# Fitting a minibinder to a transketolase-like domain

The surface covered by this binder includes a short helix, a neighbouring strand and the loops around them, with phenylalanines set among polar side chains. It belongs to a transketolase-like TK C-terminal-containing protein from Mesomycoplasma ovipneumoniae.

Target sequence: MDSAYYIYKTELAKINILASGSEVGLAKKLIDKLAQNQIFANLISVPILQNLVENSLLIKKLELQKLPIFAIEASNDPLWFKLATVQKFSGHFASGFGESAPGDIVYELKGFNVDYLFEKVLKFLENK

Starting binder, 80 residues: QSEEEREEIRAFRALLQEVRELFKERIENEEDEEMVETIEQWQEDAEEMMFEWFRDKLRALRRWLRRRRRRRGGRRGRGQ

Predicted complex (target, then binder):
């Protein structure tokens, strides 16, 4: 079984959105909002991040080098930064301490909501 | 500076070193000069994001340590 796999794939995609299992639902809502604004995205689930970042064959199989990468991660796992050598890279990551995941209100206030992520993706795609 | 802060700084420096080595290898294996410039820009952007993330992480850690001290009756500094 793959440590990462497509949930949605379209030839119209301008960006690869990667999310760990708990953030996949948020990423799906983000992709719906992006599509309403004519920005199409692939969604890739990453259950086991360490296995992805250490597996160049899987990275190539998923074609992660072909489109900008935007990662959504509610934990403070810094291994995502190892994907920055593959393609233009950004994301939204937790920086909390002593917490596995925030409560619902704190989660959204820390930017884990569709509106904030939408604006962050737009800024990422607009840049340089 | 607490023991927890020192551990986080060491861990961050190790990660930054790993990322820098990955970029060095990626650049050394790239023959296209325009792609090298692109990869160097990716590295600059990635490092900026890493430093911003780490700054925020340290800030959160310091707040957590202060809350922990208050719950345990608070001590000035860390012993002697």
């Amino acid at each position: 079984m793959d440590s990462a796999y497509y949930i949605y794939k379209t030839e119209l995609a301008k960006i690869n959105i990667l999310a760990s299992g708990s953030e996949v639902g948020l990423a799906k809502k983000l992709i719906d909002k992006l599509a309403q604004n004519q920005i199409f995205a692939n969604l890739i689930s990453v259950p086991i991040l360490q296995n992805l970042v250490e597996n160049s064959l899987l990275i190539k199989k998923l074609e992660l080098q072909k489109l900008p990468i935007f990662a959504i991660e509610a934990s403070n796992d810094p291994l995502w930064f190892k994907l920055a050598t593959v393609q233009k890279f950004s994301g939204h990551f937790a920086s909390g301490f002593g917490e596995s995941a925030p409560g619902d209100i704190v989660y959204e206030l820390k930017g884990f909501n569709v509106d904030y992520l939408f604006e962050k993706v737009l800024k990422f795609l607009e840049n340089k | 500076q607490s023991e927890e802060e020192r551990e986080e700084i060491r861990a961050f420096r190790a990660l930054l070193q790993e990322v820098r080595e990955l970029f060095k290898e990626r650049i050394e294996n790239e023959e296209d000069e325009e792609m090298v410039e692109t990869i160097e820009q990716w590295q600059e952007d990635a490092e900026e994001m890493m430093f911003e993330w780490f700054r925020d992480k340290l800030r959160a850690l310091r707040r957590w340590l202060r809350r922990r001290r208050r719950r345990r009756g608070g001590r000035r500094g860390r012993g002697q």

Every structure and effect here comes from computational prediction, with no measurement of binding.

The binder's first helix lies against the target's helix, around Pro78, Lys82 and Thr85. Its second helix runs from the target's Gln87 and Lys88, past Phe81 and the strand at Phe89, to Phe97. Each candidate is built on the best design so far, the incumbent, and compared with it. Substitutions are always in the binder.

## The target helix and its flanking loops

Leu15Met/Asp56His/Trp64Ile is expected to leave binding about as it is. Met15 keeps leucine's contacts with the target's Pro78 and Lys82 and adds Leu79. Ile64 still meets Phe97 and reaches Glu99, while His56, like the aspartate, only grazes Ser95. The binder's Met49 loses the target's Phe93. The starting design remains the incumbent.

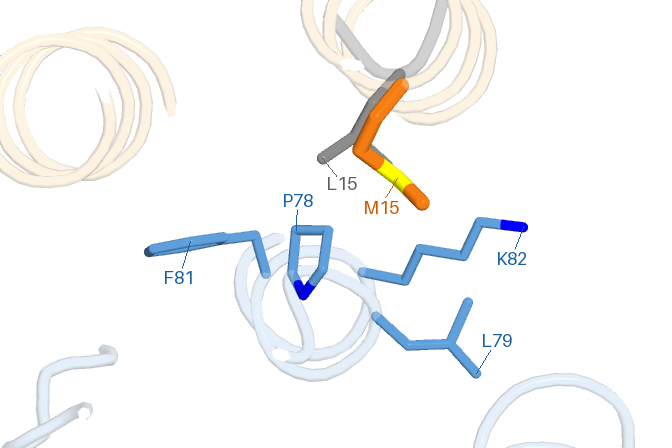
Leu15Met beside the target's Pro78, Leu79 and Lys82, with the old side chain gray, the new one orange and target residues blue. Throughout, dashed lines are the polar contacts of just the one model drawn; the text follows the consensus of the predictions, so the two can differ.

Think of Leu22Met/Trp42Tyr/Leu61Met as roughly neutral for predicted binding. Met22 adds the target's Thr85 to its Lys82 contact, and Met61 stays on Phe97. Tyr42 lies against Gln87 and Lys88 as tryptophan does, and also hydrogen-bonds to Gln87. The binder's Arg26 gains a bond to the target's Val86 backbone. These additions bring no clear benefit, and the substitutions are dropped.

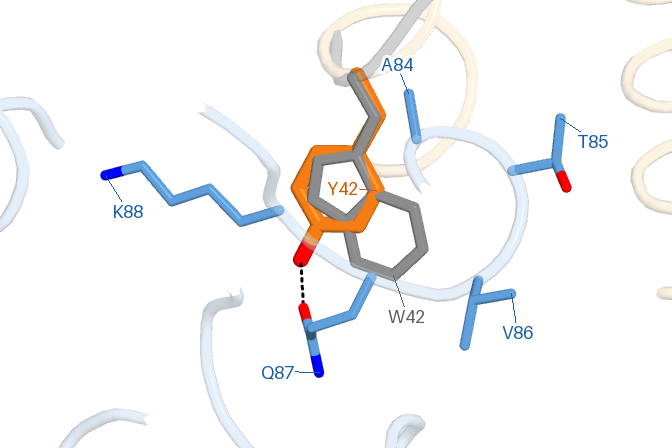
Trp42Tyr beside the target's Gln87 and Lys88.

## The strand and the Phe97 loop

Here Met49Gln/Lys57Thr is examined, and predicted binding is enhanced. Met49 rests on the target's Phe81, Phe89, Ser90 and Phe93. Glutamine gives up some of that aromatic packing but hydrogen-bonds to Ser90 and the Phe89 backbone, so its amide plausibly suits the strand's polar groups. Thr57 makes only light contact, while the binder's Trp53 gains a hydrogen bond to the target's Asn76. Either substitution could be responsible, and both pass into the new incumbent.

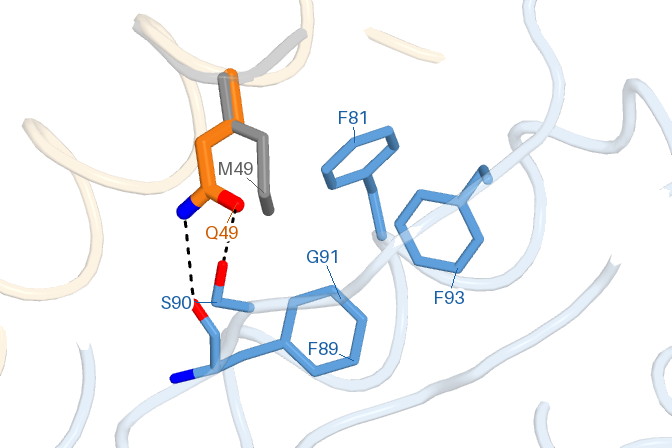
Met49Gln with the target's Phe81, Phe89, Ser90 and Phe93.

Compared with the incumbent, Arg26Asn/Ala60Ser/Trp64Tyr shows a large loss of predicted affinity. No reliable bound arrangement emerges. In the incumbent, Arg26 hydrogen-bonds to the target's Thr85 backbone, Ala60 sits on Gly96 and Trp64 on Phe97. Asparagine may be too short to replace arginine, though this candidate cannot separate the causes.

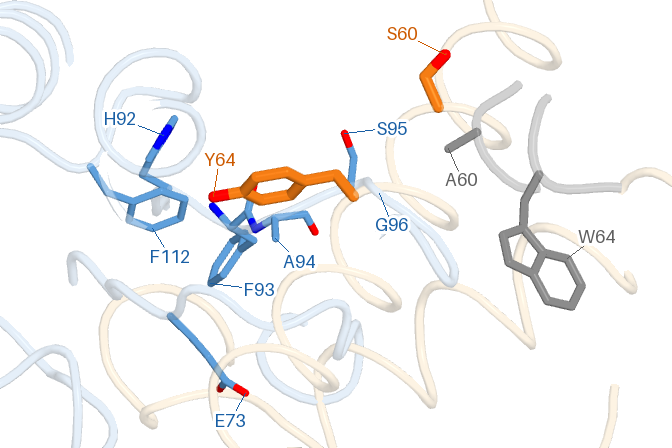
Trp64Tyr and Ala60Ser, laid onto the earlier design's pose, near the target's Ala94, Ser95 and Gly96.

Asp56Asn/Arg68Leu is expected to make little difference to binding. Residue 56 brushes the target's Ser95 with or without its charge, and neither side chain at 68 has a lasting target contact. Both positions seem peripheral, and the incumbent stays.

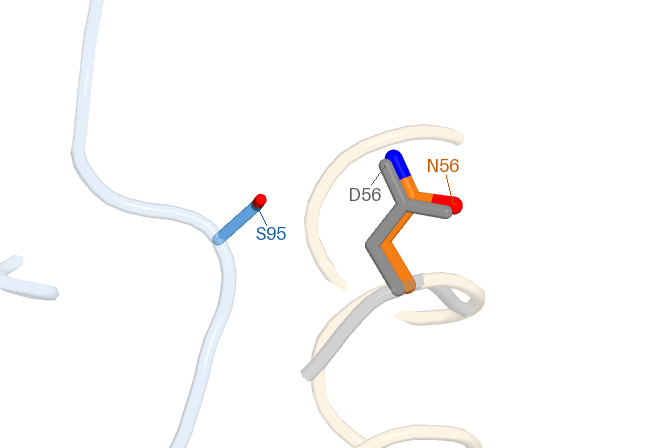
Asp56Asn beside the target's Ser95.

Think of Ala46Ile/Gln49Arg/Ala60Lys as a predicted downgrade. Ile46 packs against the target's Phe81, Ala84 and Phe89, where alanine hardly reaches. Arg49 retains the strand hydrogen bonds but loses Phe81. Lys60 adds a hydrogen bond to Ser95 and a salt bridge to Glu99. These mostly favorable-looking contacts do not explain the decline.

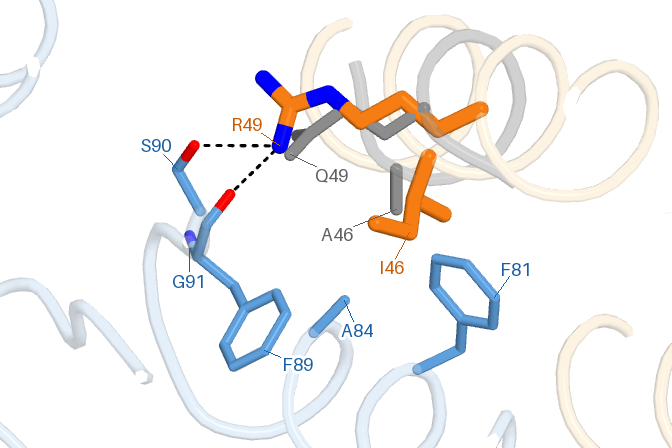
Gln49Arg and Ala46Ile with the target's Phe81, Ala84, Phe89 and Ser90.

## Across the Pro78 and Phe81 face

Next comes Leu15Gln/Ala60Leu/Leu61Lys, which diminishes modelled binding. Gln15 keeps the target's Pro78 but loses Lys82, Leu60 comes away from Gly96, and Lys61 only skims Phe97. The binder's Val19 gains contact with Phe81, but Trp53 loses its bond to Asn76. Replacing leucines with polar residues at 15 and 61 probably sacrifices useful hydrophobic packing.

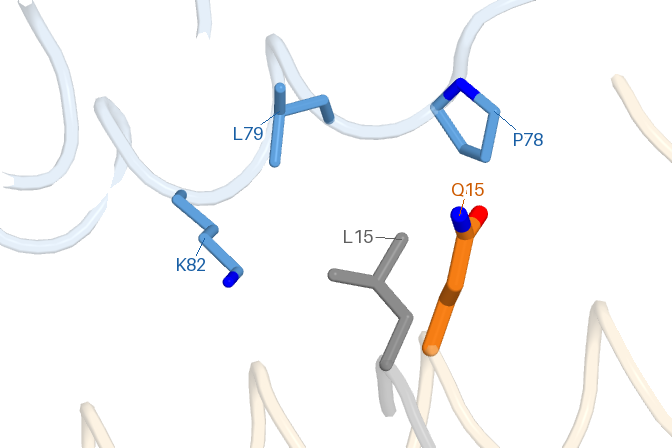
Leu15Gln near the target's Pro78, Leu79 and Lys82.

Against the incumbent, Arg26Asn/Ala46Tyr/Ala60Leu shows a steep drop in computed affinity. The model cannot place this binder with confidence. Tyrosine may crowd the space beside the target's Phe81 and Ala84. Both candidates carrying Asn26 fare very poorly, which suggests that arginine's reach to the Thr85 backbone matters, although neither isolates it.

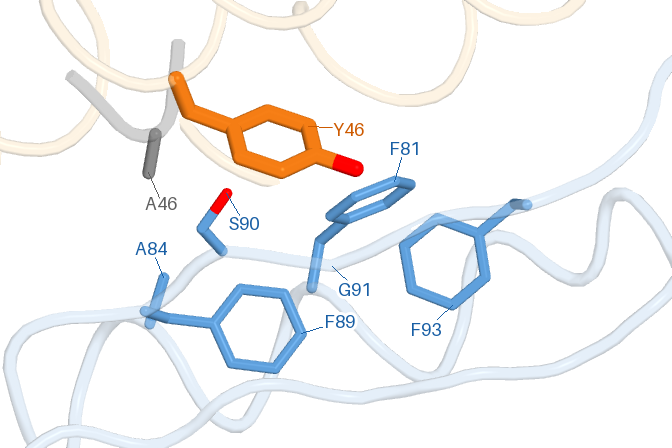
Ala46Tyr with the target's Phe81, Ala84 and Phe89.

## The edges of the site

Trp42Met/Ala60Ser is expected to leave binding largely unchanged. Met42 holds the target's Gln87 but lets go of Lys88. Ser60 stays on Gly96 and adds packing and a backbone hydrogen bond with Phe97, while the binder's Arg26 picks up the Val86 backbone. Gains and losses may cancel, and neither substitution is kept. Since serine is tolerated here, it is an unlikely sole cause of the earlier loss with Arg26Asn/Ala60Ser/Trp64Tyr.

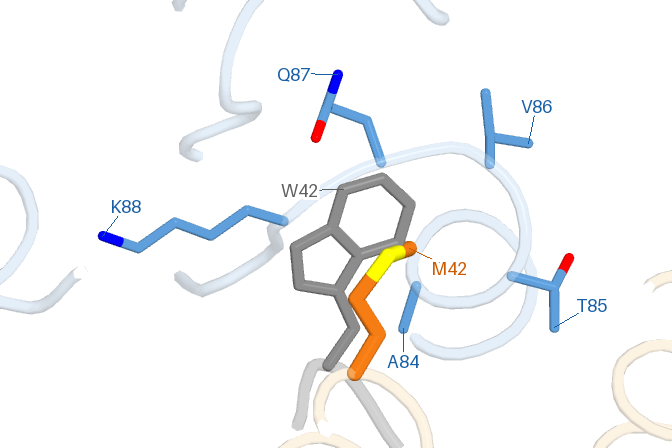
Trp42Met beside the target's Gln87 and Lys88.

Think of Glu18Asp/Met50Thr/Asp56His as a major downgrade to predicted binding. There is no dependable model of the complex. His56 is tolerated in the first candidate, so suspicion falls on the shortened side chains. Asp18 may not reach the target's Lys82 for glutamate's salt bridge, and Thr50 may fail to cover Phe81 as methionine does.

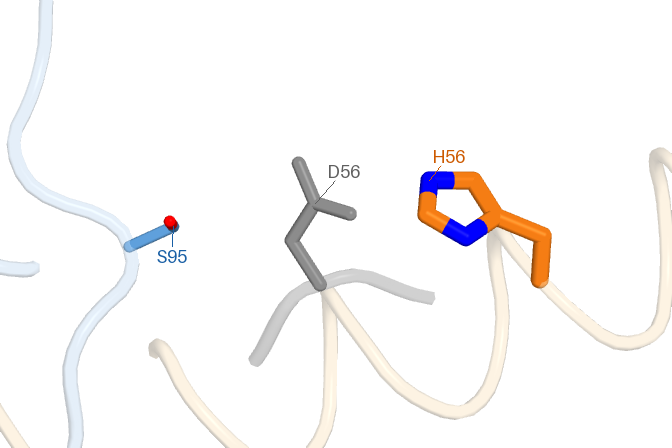
Asp56His, laid onto the earlier design's pose, near the target's Ser95.

## Around Ala84 and Thr85

With Leu22Gln/Phe23Leu/Ala46Ile, predicted binding is enhanced. Gln22 trades packing on the target's Lys82 for a hydrogen bond to Thr85. Leu23 keeps Thr85 but releases Ala84, and Ile46 now packs against Ala84 and Phe81. The binder's Arg26 gains the Val86 backbone, while Gln49 loses Phe81.

Ile46 also appears in an earlier, weaker candidate, so its value may depend on its neighbours: perhaps the smaller residue at 23 makes room for it. All three substitutions join the incumbent.

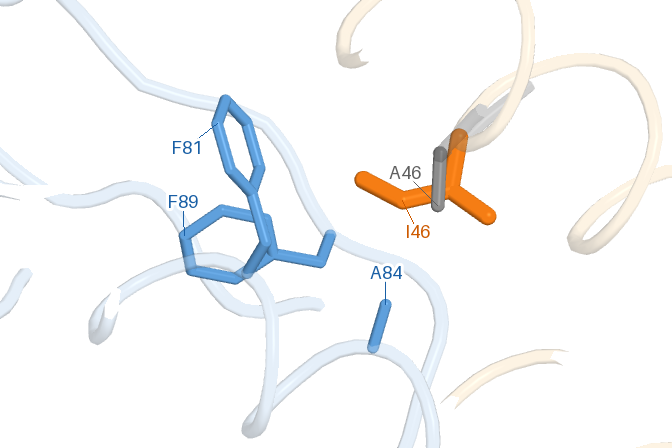
Ala46Ile with the target's Phe81, Ala84 and Phe89.

Relative to this new incumbent, Val19Ser/Trp42Phe shows a large loss of modelled affinity. No convincing bound pose is found. Serine removes the nonpolar branch that Val19 sets against the target's Thr85, and phenylalanine offers Gln87 and Lys88 a smaller ring. Since tyrosine and methionine are tolerated at 42 in earlier designs, Ser19 is the likelier culprit.

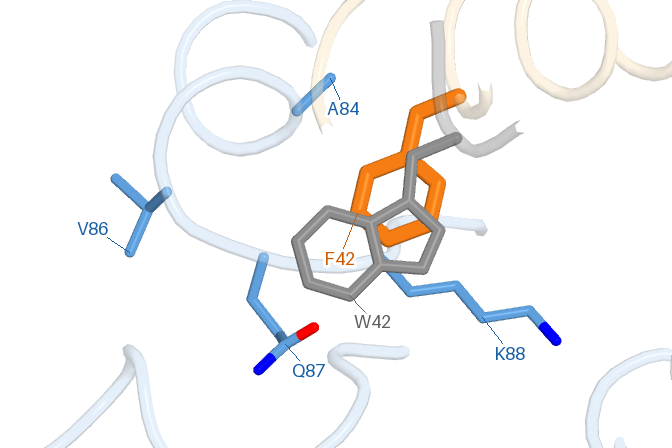
Trp42Phe near the target's Val86, Gln87 and Lys88.

## Along the binder's second helix

Asp56Asn/Trp64Tyr is expected to leave binding much the same. Asn56 makes a glancing contact with the target's Ser95, where aspartate now has none that persists. Tyr64 touches Phe97 more lightly than tryptophan, suggesting that close packing there is dispensable. The incumbent stands, and Arg26Asn becomes the main suspect in Arg26Asn/Ala60Ser/Trp64Tyr.

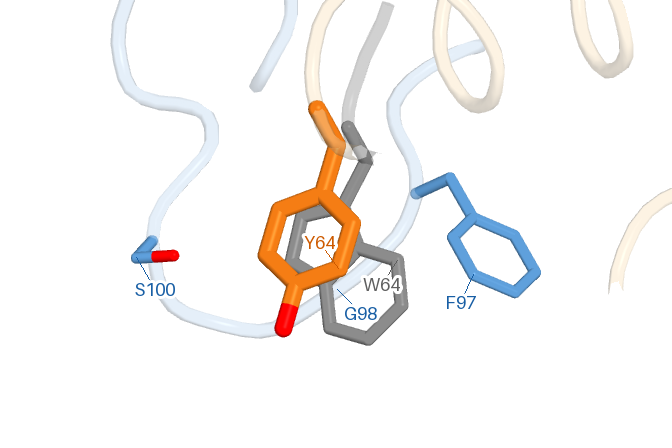
Trp64Tyr beside the target's Phe97.

Think of Met50Leu/Leu61Pro as a severe downgrade in predicted binding. Leu50 still covers the target's Phe81, but Pro61 loses Phe97. The binder's Trp53 and Thr57 lose their hydrogen bonds to Asn76, although Thr57 now packs against it. Proline lacks the backbone NH that a helix relies on, so a local distortion could explain the damage spreading.

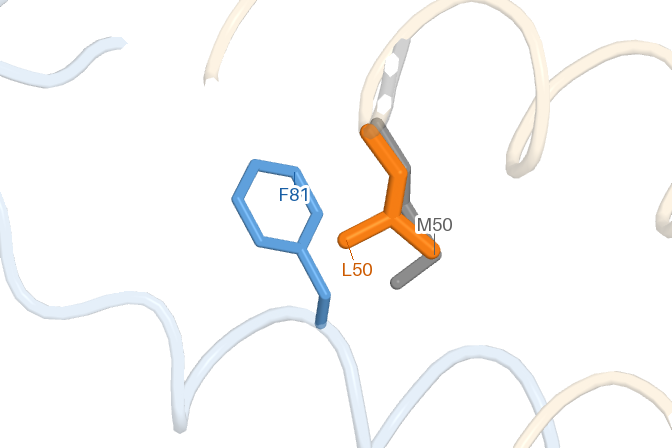
Met50Leu beside the target's Phe81.

Here Leu15Asp/Trp42Gln/Ala60Phe is examined, and computed binding is greatly diminished. The binder has no well-defined placement. Aspartate puts a charge where leucine packs against the target's Pro78 and Lys82. Glutamine removes the broad ring lying on Gln87 and Lys88, and phenylalanine adds bulk where alanine just brushes Ser95 and Phe97. Any of these could contribute.

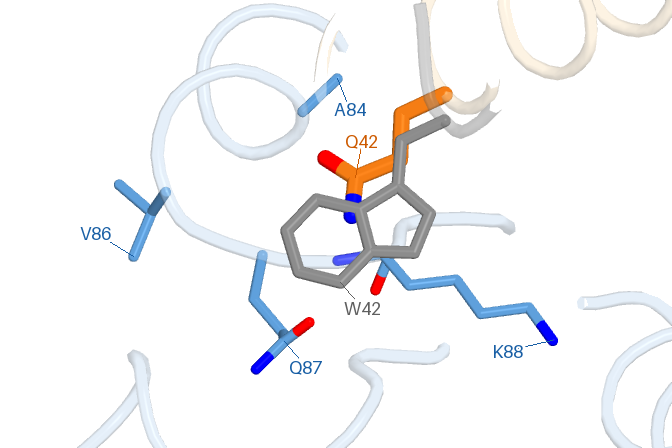
Trp42Gln near the target's Val86, Gln87 and Lys88.

Compared with the incumbent, Val19Leu/Gln49Tyr/Trp53Tyr shows a large loss of predicted affinity. Leu19 extends from the target's Thr85 to Phe81 and Ala84. Tyr49 gains aromatic packing and a bond to the Gly91 backbone but forfeits glutamine's hydrogen bonds to Phe89 and Ser90. Tyr53 keeps Phe81, yet leaves Asn76 and Pro78 for Phe93 and a bond to Lys120. The binder's Leu23 also loses Thr85, and Thr57 its bond to Asn76. The new contacts apparently cannot replace those lost.

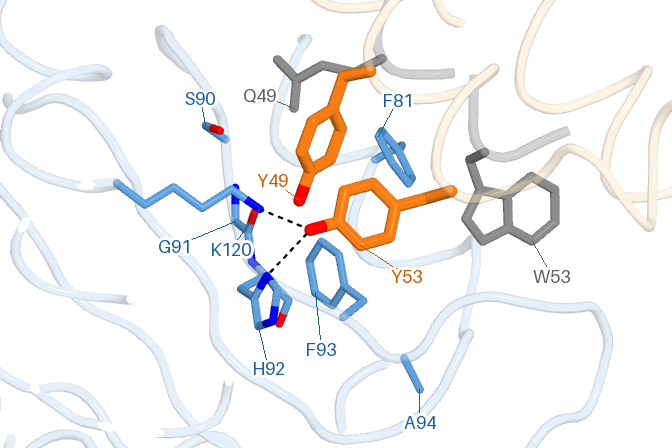
Trp53Tyr and Gln49Tyr with the target's Phe81, Ser90, Gly91, Phe93 and Lys120.

## What this target wants

The best design combines Met49Gln/Lys57Thr with Leu22Gln/Phe23Leu/Ala46Ile. It is predicted to bind better than the start, through a confidently modelled interface.

Final binder: QSEEEREEIRAFRALLQEVREQLKERIENEEDEEMVETIEQWQEDIEEQMFEWFRDTLRALRRWLRRRRRRRGGRRGRGQ

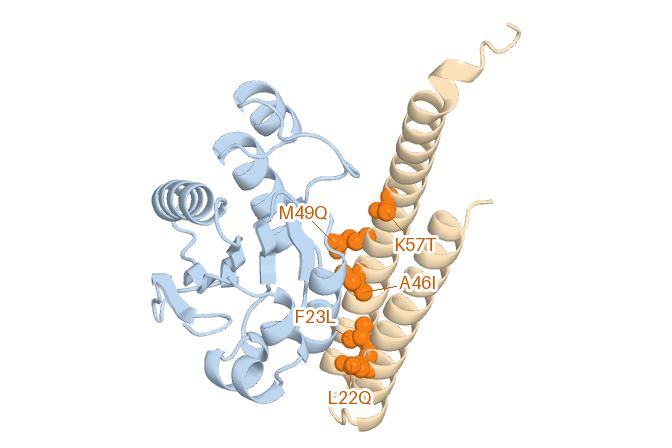
The whole final complex, target pale blue and binder pale orange, with side chains that differ from the start as orange spheres.

Because substitutions come in groups, individual preferences are inferences. The predictions favor a hydrophobic centre, with the binder's Ile46, Met50 and Trp53 on the target's Phe81, Leu15 on Pro78, and Val19 and Leu23 on Thr85.

Around that centre, they favor polar side chains with the right reach. The binder's Glu18 pairs with the target's Lys82, Gln22 with Thr85, and Arg26 with the Thr85 and Val86 backbone. Gln49 bonds to the strand at Phe89 and Ser90, and Trp53 and Thr57 to Asn76.

Binder positions 56, 64 and 68 look forgiving. Position 42 accepts tryptophan, tyrosine or methionine, while 60 does best small and 61 with leucine or methionine. The predictions argue against polar residues at 15 or 19, shortening Glu18 or Arg26, proline in the second helix, and trading the Asn76 and strand hydrogen bonds for extra bulk.